# Reading a mixed-charge helix surface on a LysR-type regulator, one antibody swap at a time

The difficulty with this site is that grease and charge sit side by side. The target is a LysR family transcriptional regulator from Bacteria, one of a large family of DNA-binding proteins that switch genes on and off. The patch in question offers a binder a few hydrophobic side chains, ringed by acids and lysines. A loop that buries oil well can end up with the wrong charge next door, and the reverse is just as easy.

The binder is an antibody Fv, with a heavy chain (VH) and a light chain (VL). Everything here is computed, not measured: a model predicts the complexes, and the same kind of modelling judges whether a swap helps binding. Residues are numbered sequentially along each chain as shown.

Target sequence: MSENIPTIRLNLWLETADGLYFGLGRAMLLANIQKCGSLRKAADEMGMSYRAAWGKIKKCEEIIGMKLIYQSGSKSEGYRLTDAGKLFMESYFAWFDHVEKEALKKARELMPVMVRSYKEAVE

Starting design: VH: EVQLQESGPGLVKPSQSLSLTCTVTGYSITKIYFWNWLRQLPGNKLEWMGYITSLGYITYNPSLKRRISITRDTSKNQFFLQLNSVTTEDTATYYCARGDLFPPAAMSYWGQGTSVTVSS VL: DIQMTQTTSSLSASLGDRVTISCRASQDVEKFVNWYQQKPDGTVKLLIYYASRLHSGVPSRFSGSGSGTDYSLTISNLDQDDIATYFCQQYDTDIYTFGGGTKLEIK

Computed backbone of the complex, before any changes:
Amino acid sequence: MSENIPTIRLNLWLETADGLYFGLGRAMLLANIQKCGSLRKAADEMGMSYRAAWGKIKKCEEIIGMKLIYQSGSKSEGYRLTDAGKLFMESYFAWFDHVEKEALKKARELMPVMVRSYKEAVE
Amino acid sequence: EVQLQESGPGLVKPSQSLSLTCTVTGYSITKIYFWNWLRQLPGNKLEWMGYITSLGYITYNPSLKRRISITRDTSKNQFFLQLNSVTTEDTATYYCARGDLFPPAAMSYWGQGTSVTVSS
Amino acid sequence: DIQMTQTTSSLSASLGDRVTISCRASQDVEKFVNWYQQKPDGTVKLLIYYASRLHSGVPSRFSGSGSGTDYSLTISNLDQDDIATYFCQQYDTDIYTFGGGTKLEIK
């Protein structure tokens, strides 16, 4: 019965005329790099190849003009976040969480059905 | 408008500590930015000394690591530089600067600079 | 440390000229290069970020270019207000380094 209650889902991103600037996918990739200490493990966690993950981060760096990851130590798999990468990631999730709370509040106020959060749906 | 102003003593004796204050107006230092200290040595040599982020992360130039401390007082909207065991080679003009993430650039707002002489 | 080298320490030009100031990094810095203007009174302004992007409020006669280890700042239609020293700075690492500066004088 609880699995029949609609769950609010949000997609929140910044873009320019040239396309995606920063969004949930990039933020989640940075979060997994921080969690795993490795770009390869982060890519595995997200179900993408190392090359795809690396390419997404490097394109993101090019678009925003800021270095987001650096190679820790001597080898290609030892990536960590720069301070800018941490700030982008943490700011994005704080922004997303705030918007999600307000969106859920308004959905419960305005929609003619019960609505639950994504967190409530997966817990 | 964001403004940064350096303040502190203009003369410091060798082996003592140099302490400077950056007073920020027009913007909270707890917002998402990098709060930098820099200096300009004789011969136009600009040297980045370190920063403290809005979240309190600190990074120092390794050349100064054992002597430098950067702190902040968010209630006064100020951040501070302390450089210990100074020598005449620390004579410079000292700047504070805000490093931006939007646009993603290093230092878009600088103070006017304050001259510090290390001399007996 | 990544070294940034501006081999030209002083440059003299006429009003209306187009000048180019060069900066070389000791390794590939992936376009993570800023350009700053320091006026004679010591005030510093950001001109260009990410090698070629114009900072807000900067006249379009300023432009930047480069990749890899080689970067340049171009000033077109020189104005009296452009008398300054120009610095490149890399941010490819969290340890920022500057070029030695290029002083621009108007004859």
């Amino acid at each position: 019965m609880s699995e029949n209650i609609p769950t609010i889902r949000l997609n929140l991103w910044l873009e320019t005329a040239d396309g995606l600037y920063f969004g949930l996918g990039r933020a989640m990739l940075l979060a997994n790099i921080q969690k795993c200490g490795s770009l390869r493990k982060a890519a595995d966690e997200m179900g993408m190849s190392y090359r795809a993950a690396w390419g997404k981060i490097k394109k993101c760096e090019e678009i925003i003009g800021m270095k987001l990851i650096y190679q820790s130590g001597s080898k290609s798999e030892g990536y960590r976040l720069t301070d800018a990468g941490k700030l982008f990631m943490e700011s994005y999730f704080a922004w997303f969480d705030h918007v999600e709370k307000e969106a859920l509040k308004k959905a419960r106020e305005l929609m003619p059905v019960m609505v639950r959060s994504y967190k409530e749906a997966v817990e | 408008e964001v403004q940064l102003q350096e303040s502190g003593p203009g003369l410091v004796k060798p082996s003592q500590s140099l302490s400077l204050t950056c007073t920020v107006t027009g913007y909270s230092i707890t917002k998402i930015y990098f709060w930098n200290w820099l200096r300009q040595l004789p011969g136009n040599k600009l040297e980045w000394m370190g920063y403290i982020t809005s979240l309190g992360y600190i990074t120092y130039n390794p050349s100064l690591k054992r002597r430098i401390s950067i702190t902040r007082d968010t209630s006064k909207n100020q951040f501070f530089l302390q450089l210990n065991s100074v020598t005449t080679e620390d004579t410079a003009t000292y700047y504070c600067a805000r490093g931006d993430l939007f646009p993603p650039a290093a230092m878009s707002y600088w103070g006017q600079g304050t001259s510090v002489t290390v001399s007996s | 440390d990544i070294q940034m080298t501006q081999t030209t320490s002083s440059l003299s030009a006429s009003l209306g000229d187009r000048v180019t100031i060069s900066c070389r990094a000791s390794q590939d810095v992936e376009k993570f290069v800023n350009w700053y203007q320091q006026k004679p009174d010591g005030t510093v302004k950001l001109l260009i970020y990410y090698a070629s992007r114009l900072h807000s409020g900067v006249p379009s006669r300023f432009s930047g270019s480069g990749s890899g280890t080689d970067y340049s700042l171009t000033i077109s239609n020189l104005d009296q207000d452009d008398i300054a020293t120009y610095f490149c700075q890399q941010y490819d690492t969290d340890i920022y380094t500057f070029g030695g500066g290029t002083k621009l004088e108007i004859k």

## The starting interface

On the target, one helix carries K58, E61 and E62 and runs into a loop with G65, M66 and K67. A second helix presents D83, A84, K86, L87, F88 and E90. In the starting model VH mostly covers the second helix, with I32, F34, L55 and L101 all reaching L87. VL mostly covers the first helix and its loop. Each step below is made on the running best, which at first is the starting design.

## CDR-L2 and CDR-H3: two aromatic contacts

Step 1 is VL Y50A. Y50, in CDR-L2, rests against the target's E62 and G65. The swapped design is less likely to bind, by the model, and the running best stays put. The model can't place A50 with confidence. A likely reason is size: alanine has too little side chain to replace a tyrosine ring.

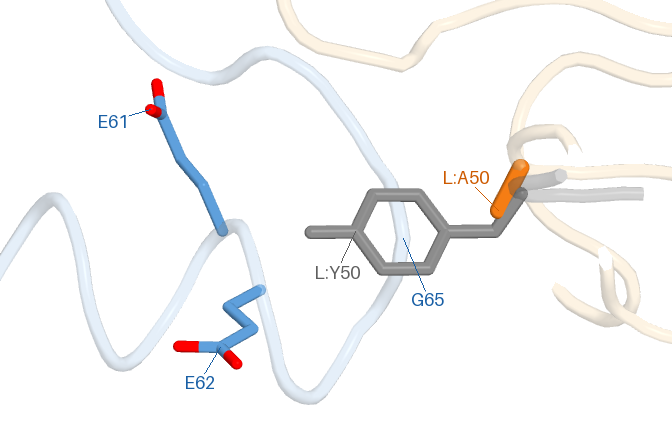
Close-up of VL Y50A with the target's E61, E62 and G65; the old side chain is gray, the new one orange and the target's residues blue. Only one of the repeated predictions is pictured each time, with dashes for its possible hydrogen bonds; the text goes by what most predictions agree on, which may be fewer bonds.

Step 2 is VH F102K. F102 sits in CDR-H3 and lies against the target's Y21 and F88, ring to ring. With lysine there, the model again makes binding less likely, so F102 is kept. The position of K102 is uncertain. Presumably a charged chain is a poor partner for two aromatic residues.

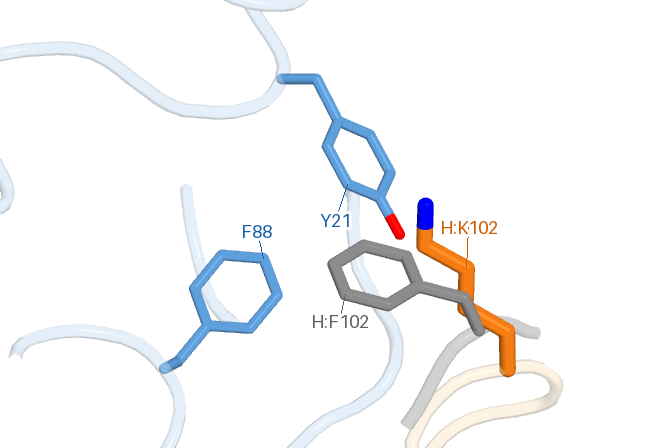
Close-up of VH F102K with the target's Y21 and F88.

## CDR-H2: facing D83, L87 and E90

Step 3 is VH Y57Q. Y57, in CDR-H2, covers the target's K86 and hydrogen-bonds to E90. This swap makes the design more likely to bind, by the model, and Q57 joins the running best. The glutamine turns to D83 instead, with a hydrogen bond and close contact, while VL Y91 loses its packing on G65. Perhaps a compact polar amide simply suits an acid better than a large ring does.

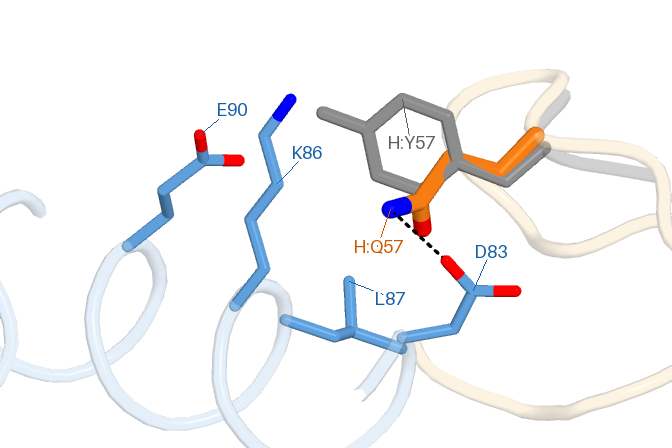
Close-up of VH Y57Q with the target's D83, K86, L87 and E90.

Step 4 is VH L55N, two residues earlier in the same loop. L55 makes a hydrophobic contact with the target's L87. Again the model finds binding more likely, and N55 is carried forward. N55 hydrogen-bonds to E90, Q57 regains the contact with K86 that Y57 once had, and VH L101 now reaches F88. The plausible reading is that a polar side chain fits this charged edge, even at the cost of a greasy contact.

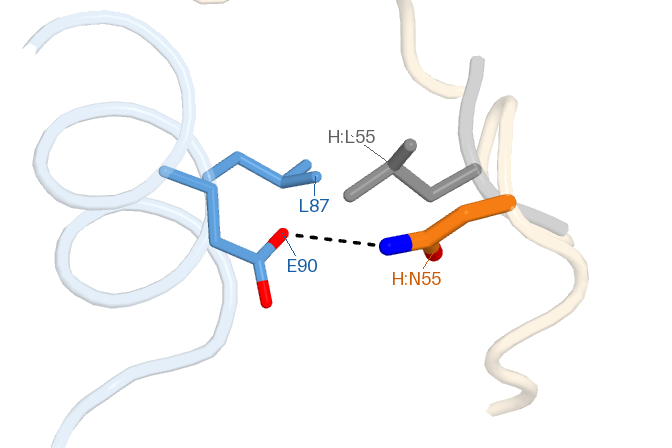
Close-up of VH L55N with the target's L87 and E90.

Step 5 is VH Y51R. Y51 both touches the target's D83 and hydrogen-bonds to it. Here the model sees essentially no change, and Y51 stays in the running best. R51 does form a salt bridge with D83, but Q57 loses K86 and VL F32 loses its contact with G65. It may be that the gain in charge pairing is cancelled by those losses.

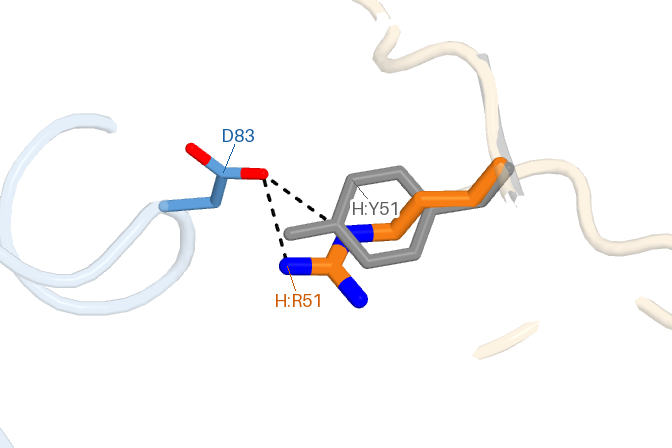
Close-up of VH Y51R with the target's D83.

## The light-chain loops: E61, G65, K67 and the edge by D83

Step 6 is VL F32W. F32, in CDR-L1, is wedged among the target's E61, G65, M66 and K67. By the model, the tryptophan version is much less likely to bind, and F32 remains. W32 touches the same four residues, so its own contacts don't explain the drop. Its neighbors suffer, though: VL E30 loses its salt bridge with K67, and VL Y91 its hydrogen bond to the backbone of G65. The extra bulk probably pushes them out of place.

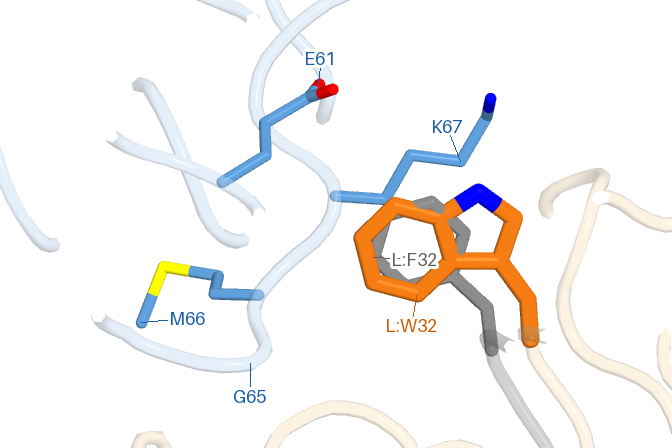
Close-up of VL F32W with the target's E61, G65, M66 and K67.

Step 7 is VL D94I, in CDR-L3. In the running best, D94 contacts the target's T82 and D83 and hydrogen-bonds to the backbone of D83, yet its negative charge also sits close to D83's own. The isoleucine design is more likely to bind, by the model, and I94 is carried forward. I94 now lies against Y70. Q57 trades K86 for contact with D83, the backbone of VL D92 hydrogen-bonds to K67, and E30 loses its salt bridge with K67. Relief from the clash of two acids is the simplest explanation.

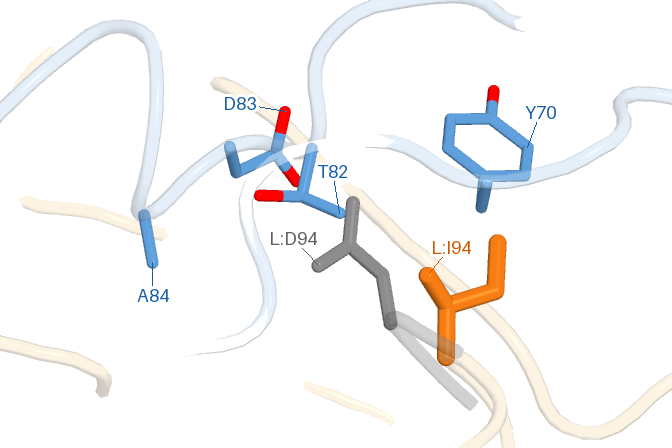
Close-up of VL D94I with the target's Y70, T82, D83 and A84.

Step 8 is VL Y91T. Y91, also in CDR-L3, uses its side chain to hydrogen-bond to the backbone of G65. The model rates the threonine version much less likely to bind, and Y91 stays. No reliable position emerges for T91. Threonine keeps a hydroxyl but is far smaller, so it probably can't span the same distance.

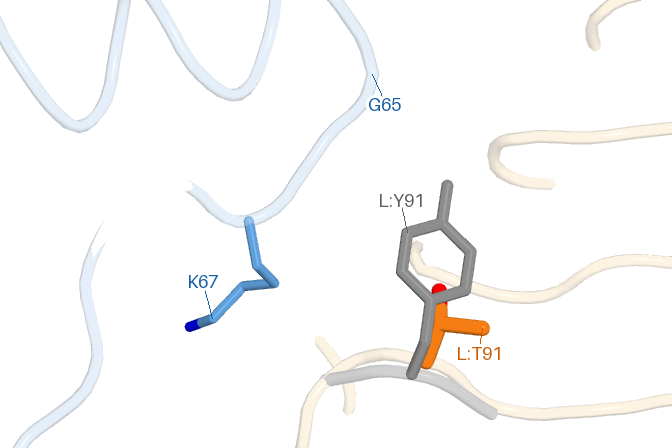
Close-up of VL Y91T with the target's G65 and K67.

Step 9 returns to CDR-L1 with VL F32Y. In the current running best, F32 touches the target's E61 and K67. Adding just one hydroxyl leaves the design much less likely to bind, by the model, so phenylalanine is retained. Y32 touches G65 and K67 but no longer E61, and E30 loses its salt bridge with K58. As with tryptophan, the likely trouble is a side chain larger than the space allows.

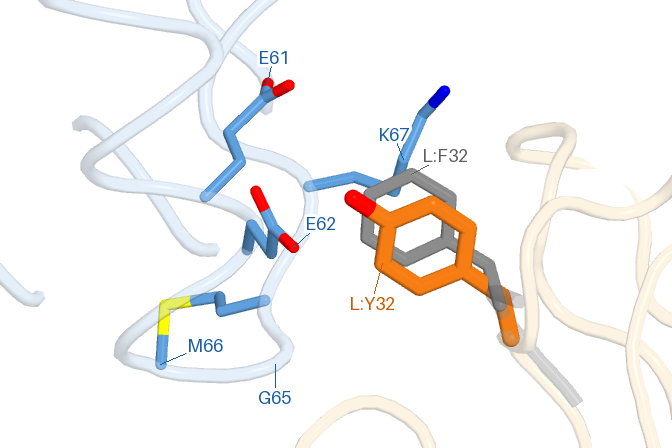
Close-up of VL F32Y with the target's E61, E62, G65, M66 and K67.

Step 10 is VL F32W once more, now with I94 in the background. The old residue still touches E61 and K67. The verdict matches the earlier one: much less likely to bind, by the model, with F32 kept. W32 actually reaches more of the target, adding G65 and M66, and VH F102 gains M66. But Y91 again loses its hydrogen bond to G65, and Q57 loses its packing on D83. Size is again the likely culprit, and more contact at one residue evidently doesn't guarantee a better interface.

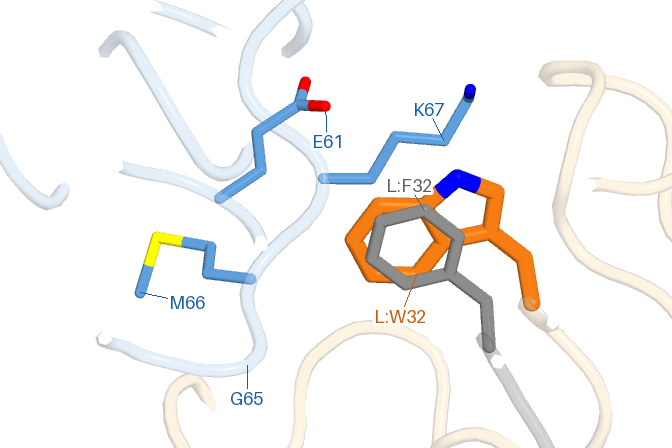
Close-up of VL F32W, in the later background, with the target's E61, G65, M66 and K67.

## CDR-H1 and CDR-H2: the A84/L87 surface and D83

Step 11 is VH F34Y. F34, in CDR-H1, rests on the target's A84 and L87. The tyrosine version is much less likely to bind, by the model, and the running best is unchanged. Y34 has no dependable placement. One inference is that an added polar hydroxyl is unwelcome against two nonpolar side chains.

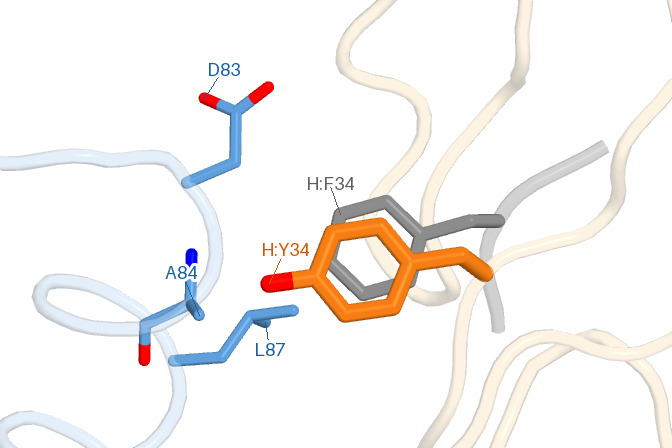
Close-up of VH F34Y with the target's D83, A84 and L87.

Step 12 is VH Y51E, at the residue that hydrogen-bonds to D83. Binding becomes much less likely, by the model, and Y51 survives. E51 puts a negative charge beside D83. Q57 loses both its hydrogen bond and its packing there, and VH I32 loses L87, while VH T53 picks up a contact with D83. Repulsion between two acids accounts for this well, and it fits with arginine having been tolerated at the same position.

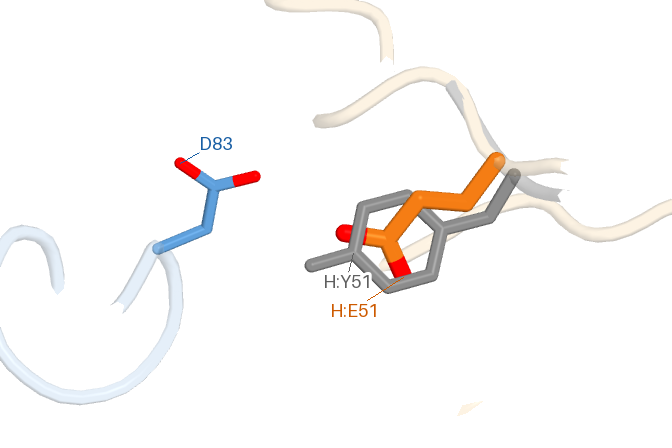
Close-up of VH Y51E with the target's D83.

Step 13 is VH T59S. T59 hydrogen-bonds to the target's D83. Taking off one methyl group makes next to no difference to the model, and T59 stays. S59 has only a marginal contact with D83, so this hydrogen bond probably contributes little to the prediction.

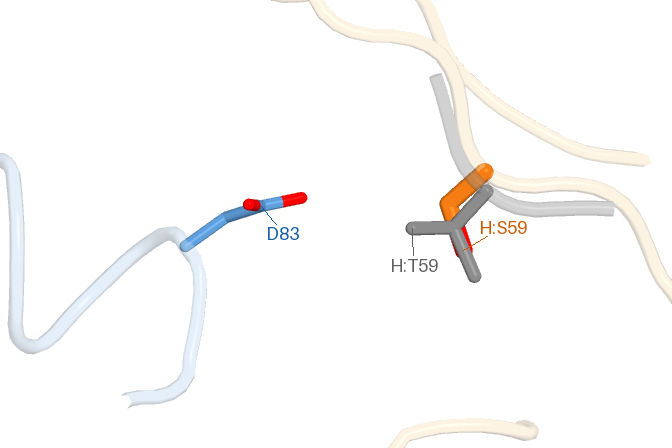
Close-up of VH T59S with the target's D83.

Step 14 is VH T53D. T53 has no lasting contact with the target in the running best. Even so, aspartate here makes the design much less likely to bind, by the model, and T53 is kept. D53 just grazes L87, and Q57 again loses its hold on D83. A new negative charge in a loop that faces D83 is the probable cause.

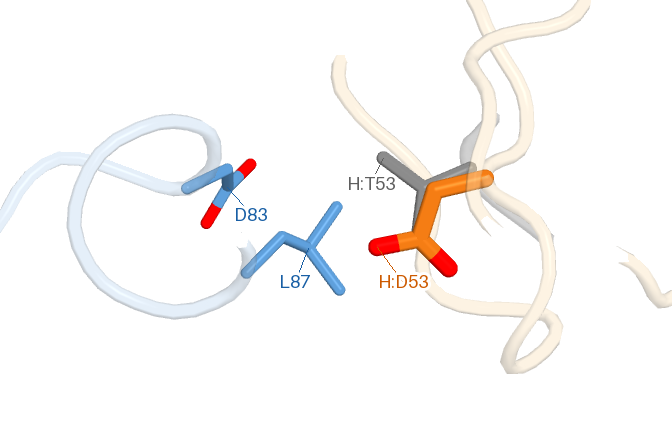
Close-up of VH T53D with the target's D83 and L87.

## CDR-L2, CDR-H3 and CDR-L1: E62, M66 and K58

Step 15 is VL Y50M. Y50 still lies against the target's E62 and G65. The methionine version comes out much less likely to bind, by the model, and Y50 holds its place. M50 can't be positioned with confidence. Methionine is much bulkier than alanine, yet it fails too, which suggests that the aromatic ring matters and not bulk alone.

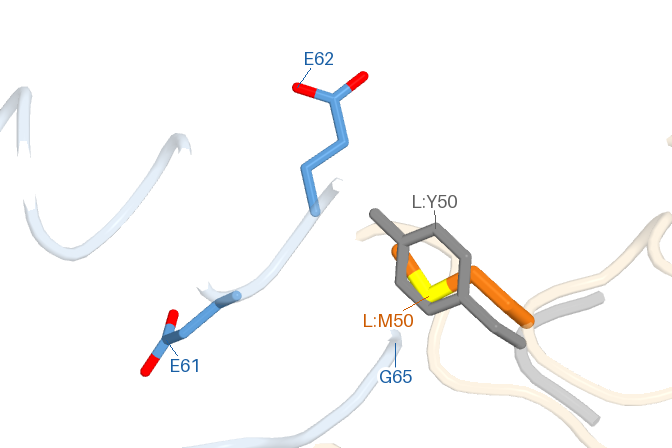
Close-up of VL Y50M with the target's E61, E62 and G65.

Step 16 is VH P104A. P104, in CDR-H3, contacts the target's M66. The model calls the alanine design much less likely to bind, and P104 remains. A104 has no stable contact, I32 loses L87, and Q57 loses its hydrogen bond to D83. The smaller side chain plausibly leaves M66 uncovered.

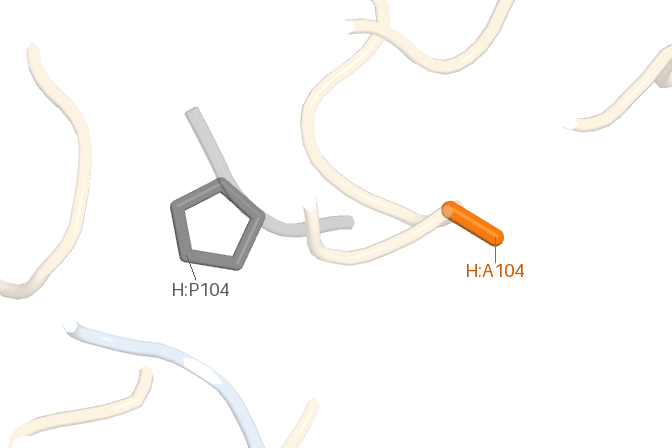
Close-up of VH P104A, with the old binder laid onto the new pose; no target residue is close enough to be drawn.

Step 17 is VL E30D. E30 forms a salt bridge with the target's K58 but also sits near the like-charged E61. The shorter acid leaves the prediction about where it was, and E30 stays. D30 makes no stable contact, probably because it is too short, so the salt bridge seems to count for little in the model.

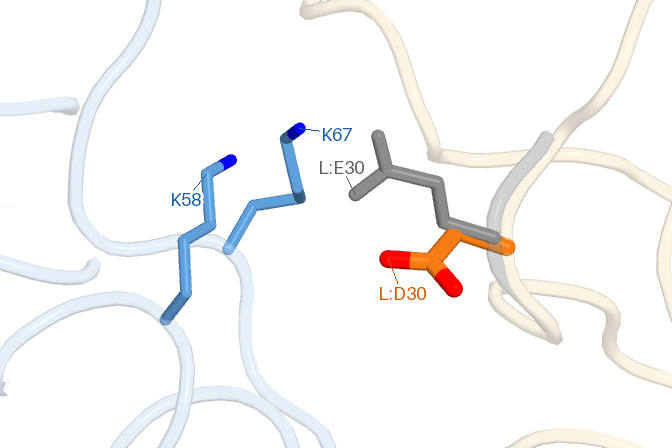
Close-up of VL E30D with the target's K58 and K67.

## What this target wants from a binder

The overall best is the starting design plus VH Y57Q, VH L55N and VL D94I. By the model it is far more likely to bind than the start, though its predicted interface earns only moderate confidence.

Final design: VH: EVQLQESGPGLVKPSQSLSLTCTVTGYSITKIYFWNWLRQLPGNKLEWMGYITSNGQITYNPSLKRRISITRDTSKNQFFLQLNSVTTEDTATYYCARGDLFPPAAMSYWGQGTSVTVSS VL: DIQMTQTTSSLSASLGDRVTISCRASQDVEKFVNWYQQKPDGTVKLLIYYASRLHSGVPSRFSGSGSGTDYSLTISNLDQDDIATYFCQQYDTIIYTFGGGTKLEIK

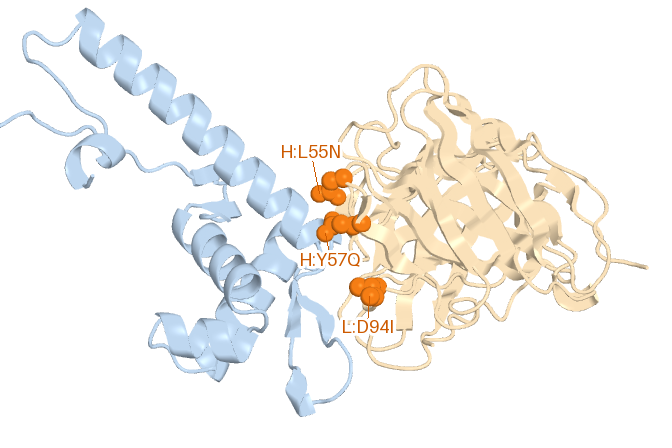
The whole final complex, with the target in pale blue, the binder in pale orange and the side chains that differ from the start as orange spheres.

The predictions favor a binder that holds the first helix and its loop with well-fitted aromatics. VL Y50 against E62 and G65 should stay tyrosine, since neither alanine nor methionine replaces it. VL Y91 needs enough length to reach the backbone of G65. VL F32 wants to be exactly phenylalanine, as both larger aromatics do badly there.

Over the second helix, the predictions favor nonpolar contact at VH F34, on A84 and L87, and at VH P104, on M66. VH F102 is better left aromatic than made lysine, although it has no listed contact in the final model, so its role is less clear.

Around D83, the thing to avoid is more negative charge. Acids at VH 51 and 53 both hurt, and removing one at VL 94 helps. Neutral polar groups such as VH Q57 suit this acid. A positive charge at VH 51 is tolerated but adds nothing. VH N55 helps when introduced, but its hydrogen bond to E90 is absent from the final model, so the reason for its benefit stays open. VH T59 and VL E30 tolerate small changes, which makes them weak levers for improvement.